# Editing a minibinder against methylglyoxal synthase

The target is methylglyoxal synthase from Clostridia.

Target sequence: MNVGLVAHDAKKMLMQNLCIAYQDILRKHTLYATATTGKVIEEVTNLSIHKFQVGHFGGMHQIGALIQNNEIDLLIFLQDPDNKQRTQGFYDVLNLCDKHNIPCATNLPTAEALIMALDRGDLDWREMYK

Starting binder sequence: SEKREILRTLEIIRRAILMMLQALYEELRKEDDGDGKKIIKSIIKILRKILKIVAEAIEEIKKEL

Predicted starting complex, target first:
Amino acid sequence: MNVGLVAHDAKKMLMQNLCIAYQDILRKHTLYATATTGKVIEEVTNLSIHKFQVGHFGGMHQIGALIQNNEIDLLIFLQDPDNKQRTQGFYDVLNLCDKHNIPCATNLPTAEALIMALDRGDLDWREMYK
Amino acid sequence: SEKREILRTLEIIRRAILMMLQALYEELRKEDDGDGKKIIKSIIKILRKILKIVAEAIEEIKKEL
């Protein structure tokens, strides 16, 4: 399964903790992240992460393209609800997830529930949807 | 089985540690005193070590099921 990992700056340490806690599940899957989020995960785990390169388009646009092409199966996006400057980019990603029926977690409890569901095979229906 | 009950207990502990870490990051953001920040950061460091140990214990028990 293809798992997207994104965290706003204030939540990057929570993403590190989540990945420490669940790295044995996550390593069984293909992981995608923005360059900044992927870097902080690699600082505390030995996970193999496909990080988006900085270029003409930001990492959020690159993850958005994968979502739009229905290539992401689970998105974990730990957003900062106090950061109004990044609110629109976050909602744009959520709308893409809804369009493609992509399970999305925006907080720690939901992320844990969905990672456990991933490990149980509860998301395998996506193979039929594609 | 006793191993499945231990596994569920460890999963609850993992969940609790993640919630404690989240609460401590919120306290760190609010703390203005440099000595207070150092204490909170030290507790966070210890809890991350414990989290890693609990995660490893969970995987060891899963191998035995």

Every structure and outcome described here is a computed prediction, and none has been measured.

## Round 1

Q: What happens when binder Leu21, in the first helix, changes to Val?

A: The design scores below the starting sequence, which remains the running best. Leu21 rests against target Asn17, whereas the shorter Val only grazes it. The loss of reach may explain the drop, as may valine's weaker preference for helices.

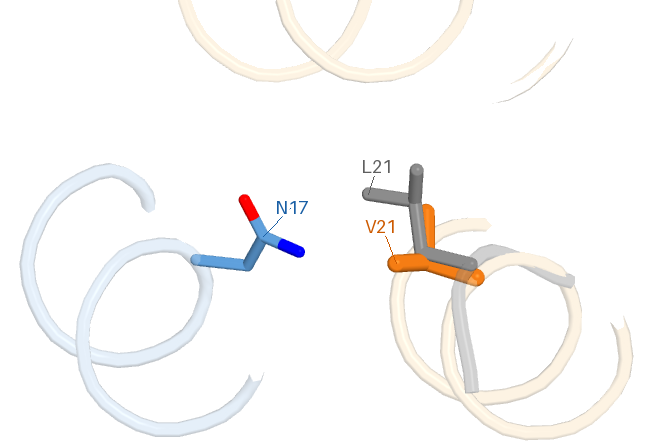
Binder Leu21 to Val beside target Asn17, with the old side chain in gray, the new one in orange and the target residue in blue. Here and below, any dashes link polar atoms that lie close in one sampled model; the text counts only contacts that most of the models share.

## Round 2

Q: How does binder Glu59 to Asn, in the second helix, fare?

A: It scores about level with the running best and is not kept. Glu59 lies against target Asp24, putting two negative charges close together. Asn preserves the contact without the charge, so that repulsion appears to cost little.

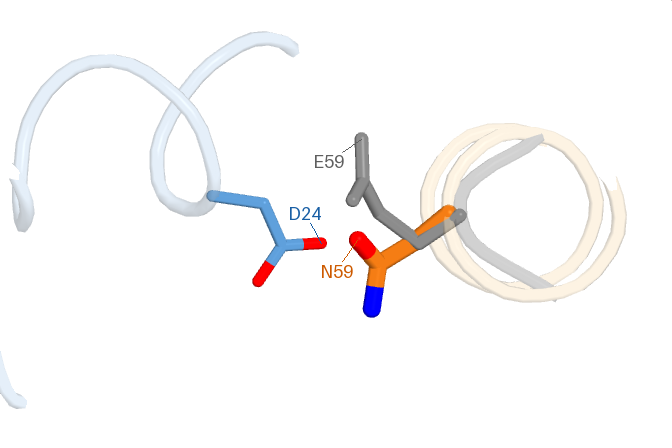
Binder Glu59 to Asn, with target Asp24.

## Round 3

Q: What does binder Leu18 to Lys do in the first helix?

A: It scores far below the running best, and Leu stays. Leu18 touches target Asn17, Ala21 and Glu112. With Lys, the binder cannot be placed reliably on the target, so there are no new contacts to interpret. A likely cause is the cost of burying a charge where a nonpolar side chain fits.

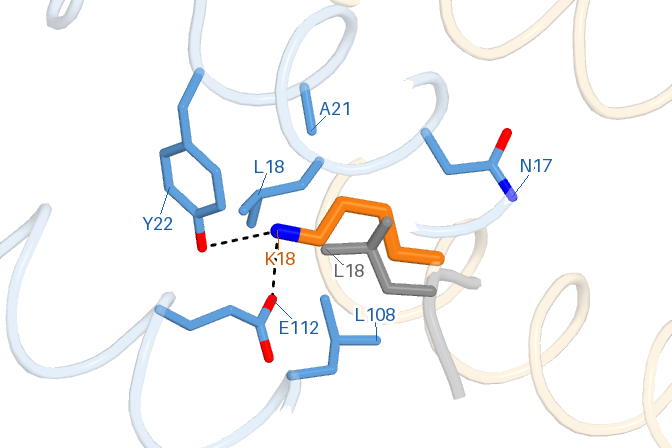
Binder Leu18 to Lys, among target residues including Asn17, Ala21 and Glu112.

## Round 4

Q: Farther along that helix, what comes of binder Tyr25 to Asn?

A: The variant scores above the starting design and becomes the running best. Tyr25 lies against target Met13 and Leu14, while Asn keeps only Met13. Elsewhere, binder Leu18 gains target Leu108, and binder Glu59 has its close like-charge approach with target Asp119 instead of Asp24. Removing the bulky ring may let the binder settle differently.

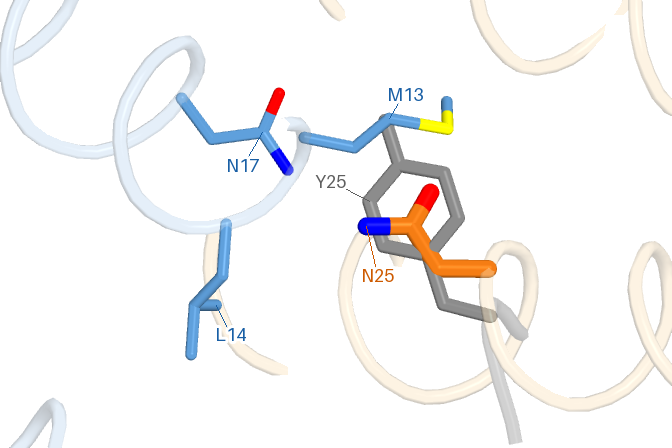
Binder Tyr25 to Asn, with target Met13, Leu14 and Asn17.

## Round 5

Q: With Asn25 carried forward, how does binder Leu18 to Arg compare?

A: It scores below the running best and is dropped. Arg retains target Leu108 and Glu112 and forms a salt bridge to the latter, but gives up Asn17 and Ala21. Binder Arg14 also loses its hydrogen bond to target Tyr22, and binder Ala55 loses contact with target Ala21. The new charge pair apparently cannot repay those losses.

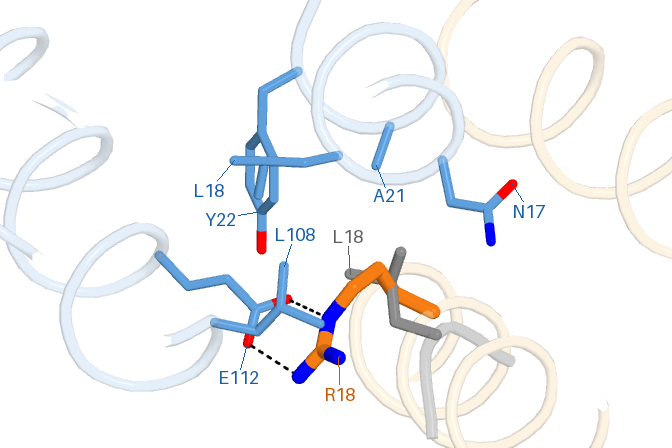
Binder Leu18 to Arg, near target Asn17, Ala21, Leu108 and Glu112.

## Round 6

Q: What follows from reversing a charge in the first helix, with binder Arg14 to Glu?

A: The result scores far below the running best, so Arg remains. Both side chains touch target Ala21 and Tyr22 and hydrogen-bond to Tyr22, so their contacts do not explain the fall. One possibility is that a negative charge suits this region poorly, since the target site includes Asp24, Glu112 and Asp119.

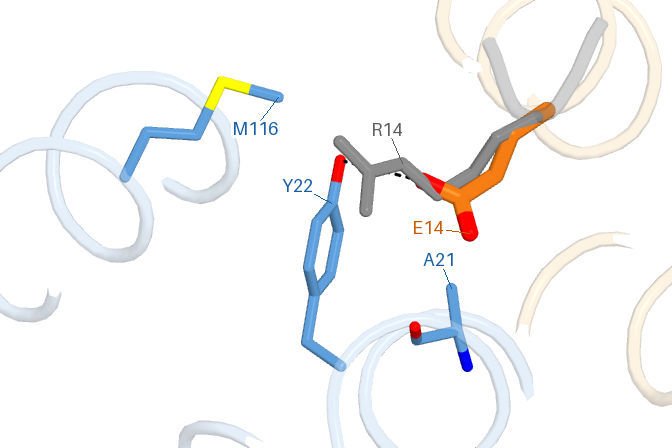
Binder Arg14 to Glu, with target Ala21, Tyr22 and Met116.

## Round 7

Q: What is the effect of an aromatic ring, with binder Leu18 to Tyr?

A: This design scores far below the running best and is set aside. Tyr keeps target Asn17, Ala21 and Glu112, but trades Leu108 for the target's own Leu18. Binder Ala55 loses target Ala21, and binder Arg14 swaps its hydrogen bond to target Tyr22 for one to the Ala21 backbone and a salt bridge to Asp24. The larger ring seems to disturb the surrounding fit.

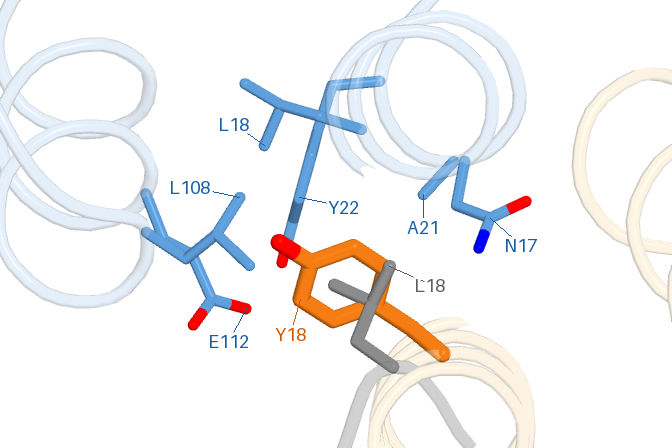
Binder Leu18 to Tyr, near target Asn17, Leu18, Ala21, Leu108 and Glu112.

## Round 8

Q: In the second helix, how does binder Arg48 to Val turn out?

A: It scores far above the running best and takes its place. Arg48 hydrogen-bonds to target Gln16 and Asn17 and leans on Gln16 and Ile20, while Val merely brushes Asn17 and Ile20.

The gains appear on the other helix. Binder Asn25 now hydrogen-bonds to target Asn17, binder Gln22 meets target Leu108, and binder Leu18 reaches target Leu18. The long Arg may be tying up Asn17 or obstructing a closer fit, which suggests that a residue can make hydrogen bonds and still hinder the interface as a whole.

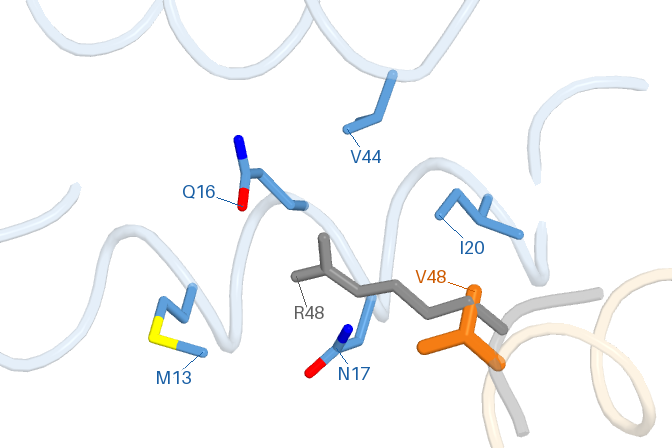
Binder Arg48 to Val, near target Gln16, Asn17 and Ile20.

## Round 9

Q: On a binder carrying Asn25 and Val48, what does Arg29 to Gln do?

A: It scores about the same as the running best, and Arg is retained. Both residues touch target Ala10 from late in the first helix, and Gln adds a hydrogen bond to its backbone. That bond may simply replace one to water, leaving little net gain.

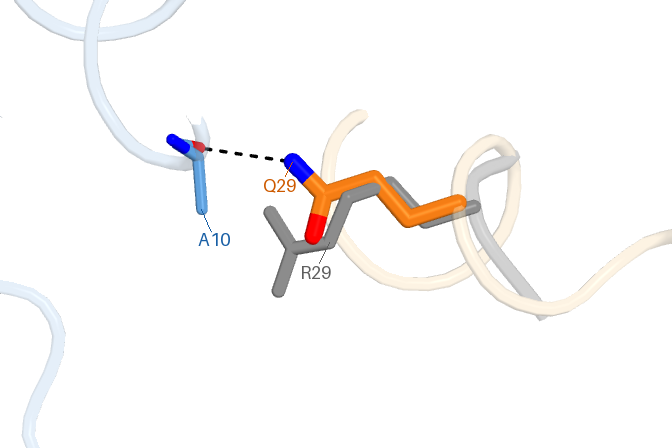
Binder Arg29 to Gln, with target Ala10.

## Round 10

Q: Near the end of the second helix, what happens with binder Lys62 to Arg?

A: The edit scores below the running best and is not adopted. Lys62 forms a salt bridge with target Asp119 while sitting near the like charge of target Lys28. Arg keeps the bridge and avoids that approach, and new bridges join binder Arg29 to target Asp80 and binder Glu59 to target Arg27. These favorable-looking contacts leave the decline unexplained.

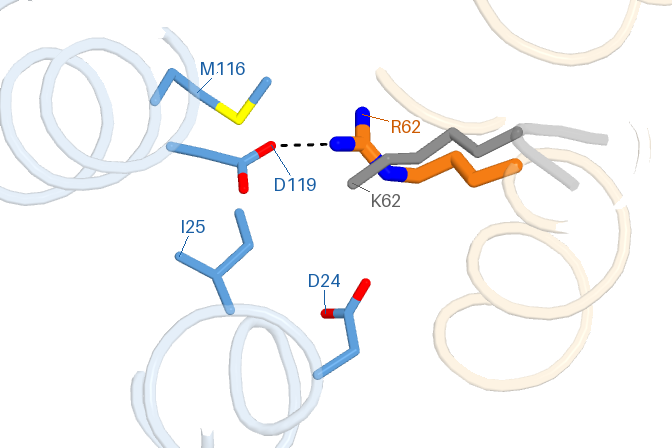
Binder Lys62 to Arg, with target Asp24, Ile25, Met116 and Asp119.

## Round 11

Q: How does binder Glu2 to Lys, at the start of the first helix, compare?

A: It scores roughly even with the running best, which stays unchanged. Neither side chain makes a lasting contact with the target. Binder Leu18 picks up target Tyr22 and binder Leu51 picks up target Asn17, without evident benefit.

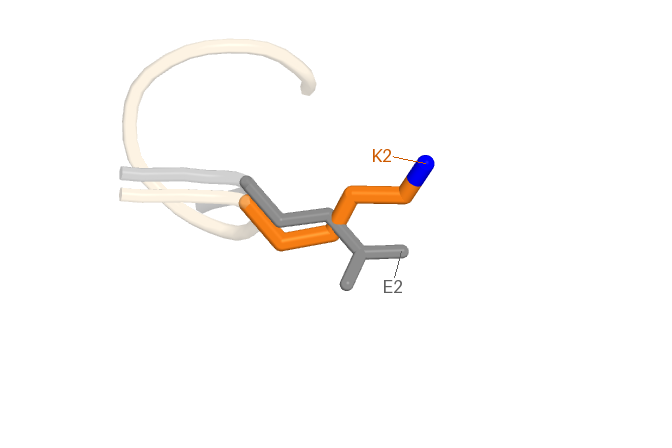
Binder Glu2 to Lys, with no target residue close enough to draw.

## Round 12

Q: What results from binder Lys62 to Glu?

A: The variant scores below the running best, so Lys stays. The salt bridge to target Asp119 gives way to a pairing of negative charges, which plausibly hurts. Charge cannot be the whole story at this position, however, because Arg keeps the bridge and also falls short.

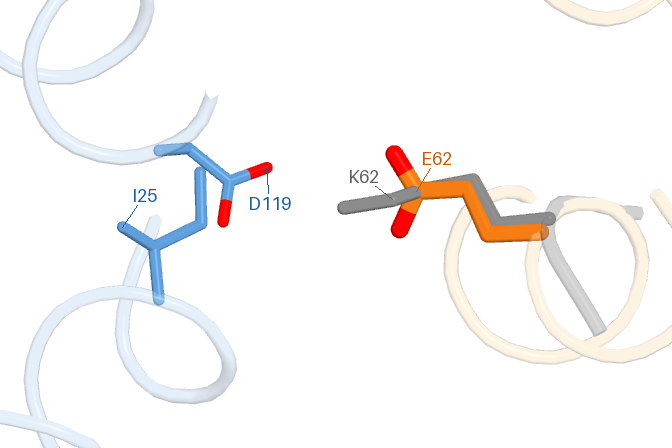
Binder Lys62 to Glu, with target Ile25 and Asp119.

## Round 13

Q: How does binder Leu18 to Lys fare now that Asn25 and Val48 are present?

A: Again it scores far below the running best and is discarded. Binder Leu18 now nestles among target Asn17, Leu18, Ala21, Leu108 and Glu112, while the Lys variant has no dependable predicted placement. The improvements elsewhere do not appear to make this largely nonpolar pocket tolerate a charge.

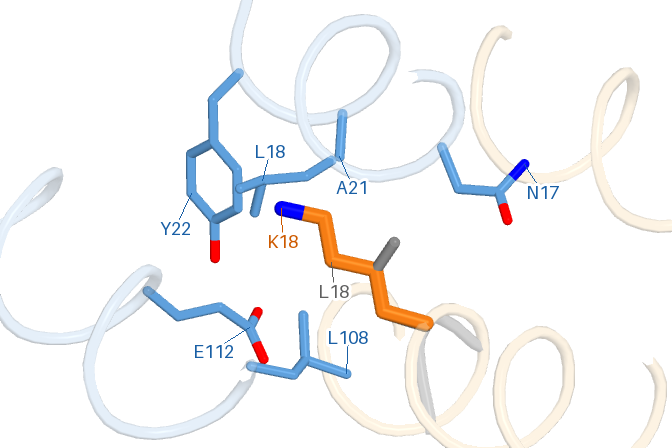
Binder Leu18 to Lys, laid onto the earlier design's pose, near target Asn17, Leu18, Ala21, Leu108 and Glu112.

## Round 14

Q: What does exchanging one small polar residue for another do, with binder Asn25 to Thr?

A: Thr scores below the running best, and Asn is kept. Both touch target Met13, but Thr lacks the hydrogen bond to target Asn17. Together with round 4, this suggests that the position favors a side chain smaller than Tyr whose polar group can still reach Asn17.

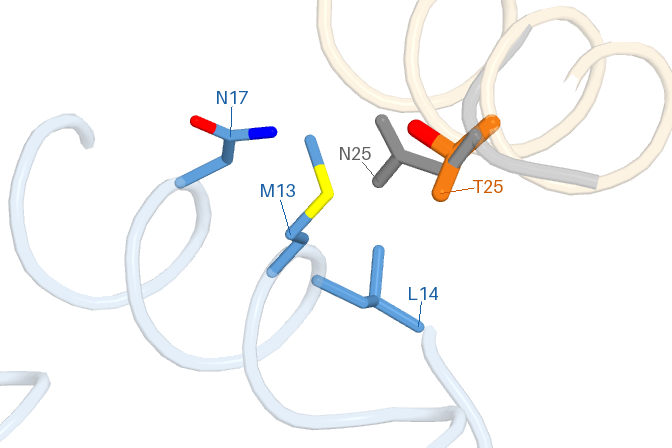
Binder Asn25 to Thr, with target Met13, Leu14 and Asn17.

## Round 15

Q: What comes of binder Ala55 to Arg, in the second helix?

A: The design scores far below the running best and goes no further. Ala55 sits against target Ala21, and with Arg the prediction gives no trustworthy arrangement of the complex. Facing alanines let helices approach closely, so there is probably no room for a long, charged side chain.

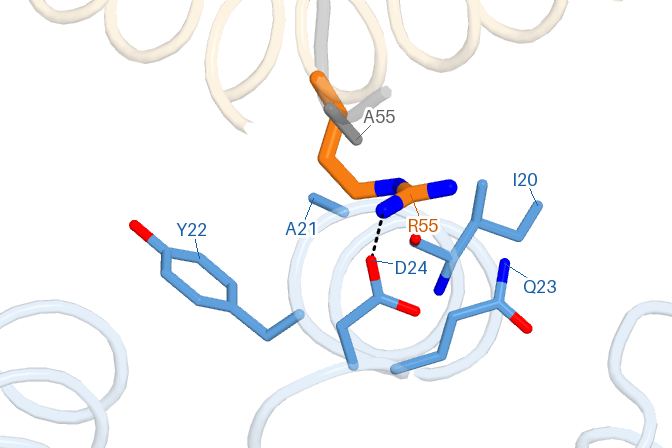
Binder Ala55 to Arg, near target Ile20, Ala21 and Asp24.

## Round 16

Q: How does a negative charge behave, with binder Leu18 to Glu?

A: It scores far below the running best, leaving Leu in place. Leucine's contacts, which span target Asn17 to Ala21 on one side and Leu108 and Glu112 on the other, give way to a complex too uncertain to interpret. Glu would presumably have to shed water and sit beside the negative Glu112. Neither sign of charge matches Leu here.

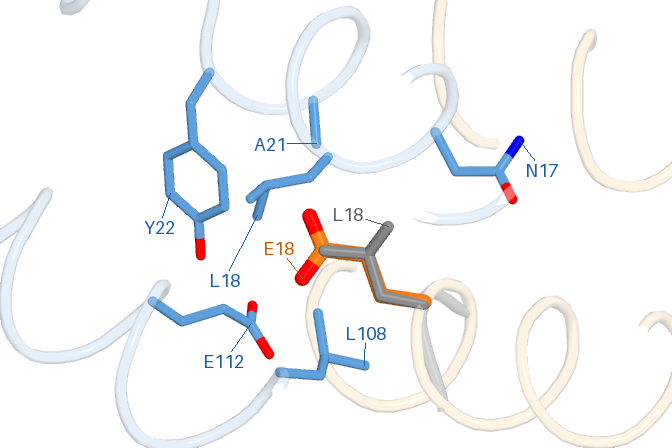
Binder Leu18 to Glu, laid onto the earlier design's pose, near target Asn17, Ala21, Leu108 and Glu112.

## Round 17

Q: In the second helix, what is the effect of binder Leu51 to Gln?

A: This edit scores below the running best and is dropped. Leu51 covers target Ile20 and Ala21. Gln keeps both, and also touches target Asn17 and hydrogen-bonds to its backbone. Despite the added contacts, a polar amide is probably a poorer partner for these nonpolar side chains.

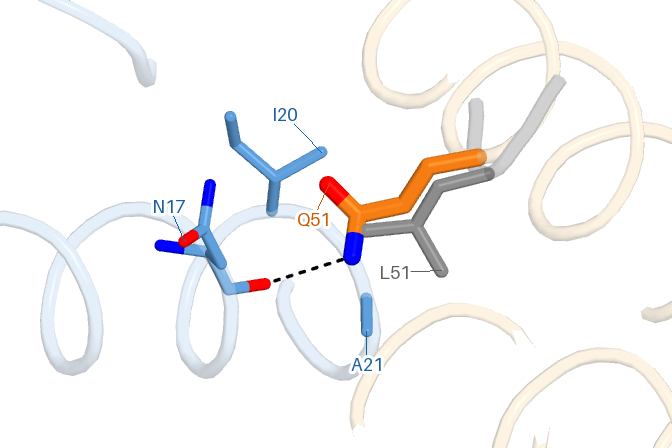
Binder Leu51 to Gln, with target Asn17, Ile20 and Ala21.

## Round 18

Q: What happens with binder Glu2 to Arg?

A: It scores about on a par with the running best and is not carried forward. Like Glu and Lys, Arg makes no persistent target contact from this position, so charge here seems to matter little.

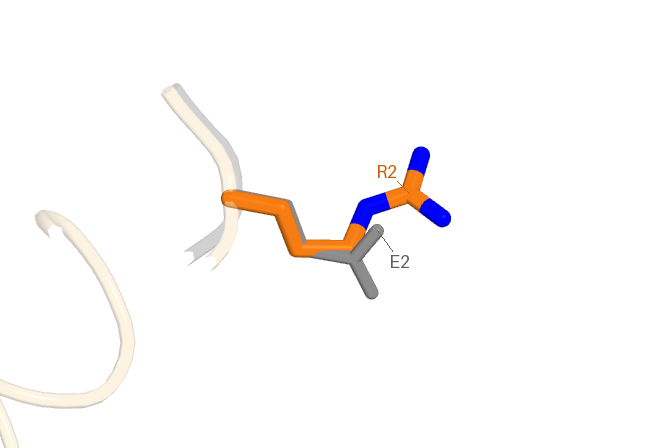
Binder Glu2 to Arg, with no target residue near enough to show.

## The overall best design

The best design comes from round 8 and combines Tyr25 to Asn with Arg48 to Val. It scores far above the start, and its interface is predicted with confidence.

Final binder sequence: SEKREILRTLEIIRRAILMMLQALNEELRKEDDGDGKKIIKSIIKILVKILKIVAEAIEEIKKEL

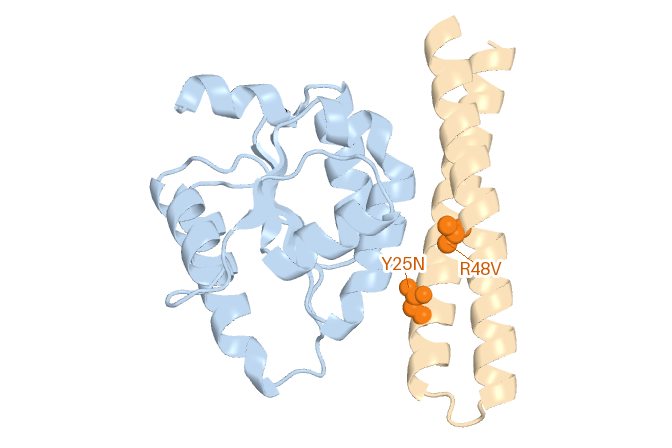
The whole final complex, with the target in pale blue, the binder in pale orange and the edited side chains, Asn25 and Val48, as orange spheres.

## What this target wants from a binder

The predictions favor a closely fitted nonpolar center around target Ala21. Binder position 18 favors Leu, which reaches target Asn17, Leu18, Ala21, Leu108 and Glu112. Lys, Glu and Tyr score far below it, and Arg scores below it even with a salt bridge. On the second helix, the models favor nonpolar Leu51 against target Ile20 and Ala21, and small Ala55 against Ala21. Charge or extra bulk at binder positions 18 and 55 is best avoided, as is a polar amide at 51.

Around that center, the favored binder has positive Arg14 by target Tyr22, and Leu21 with enough length to meet target Asn17. It has compact Asn25 to hydrogen-bond with Asn17, and short Val48 in place of a long Arg. Opposite target Asp119, binder Lys62 is preferred to both Arg and Glu.

The edits tried at binder positions 2, 29 and 59 make little difference, and extra hydrogen bonds or salt bridges are no assurance of better predicted binding. Both improvements come from shortening a large side chain beside the center while leaving the central residues intact.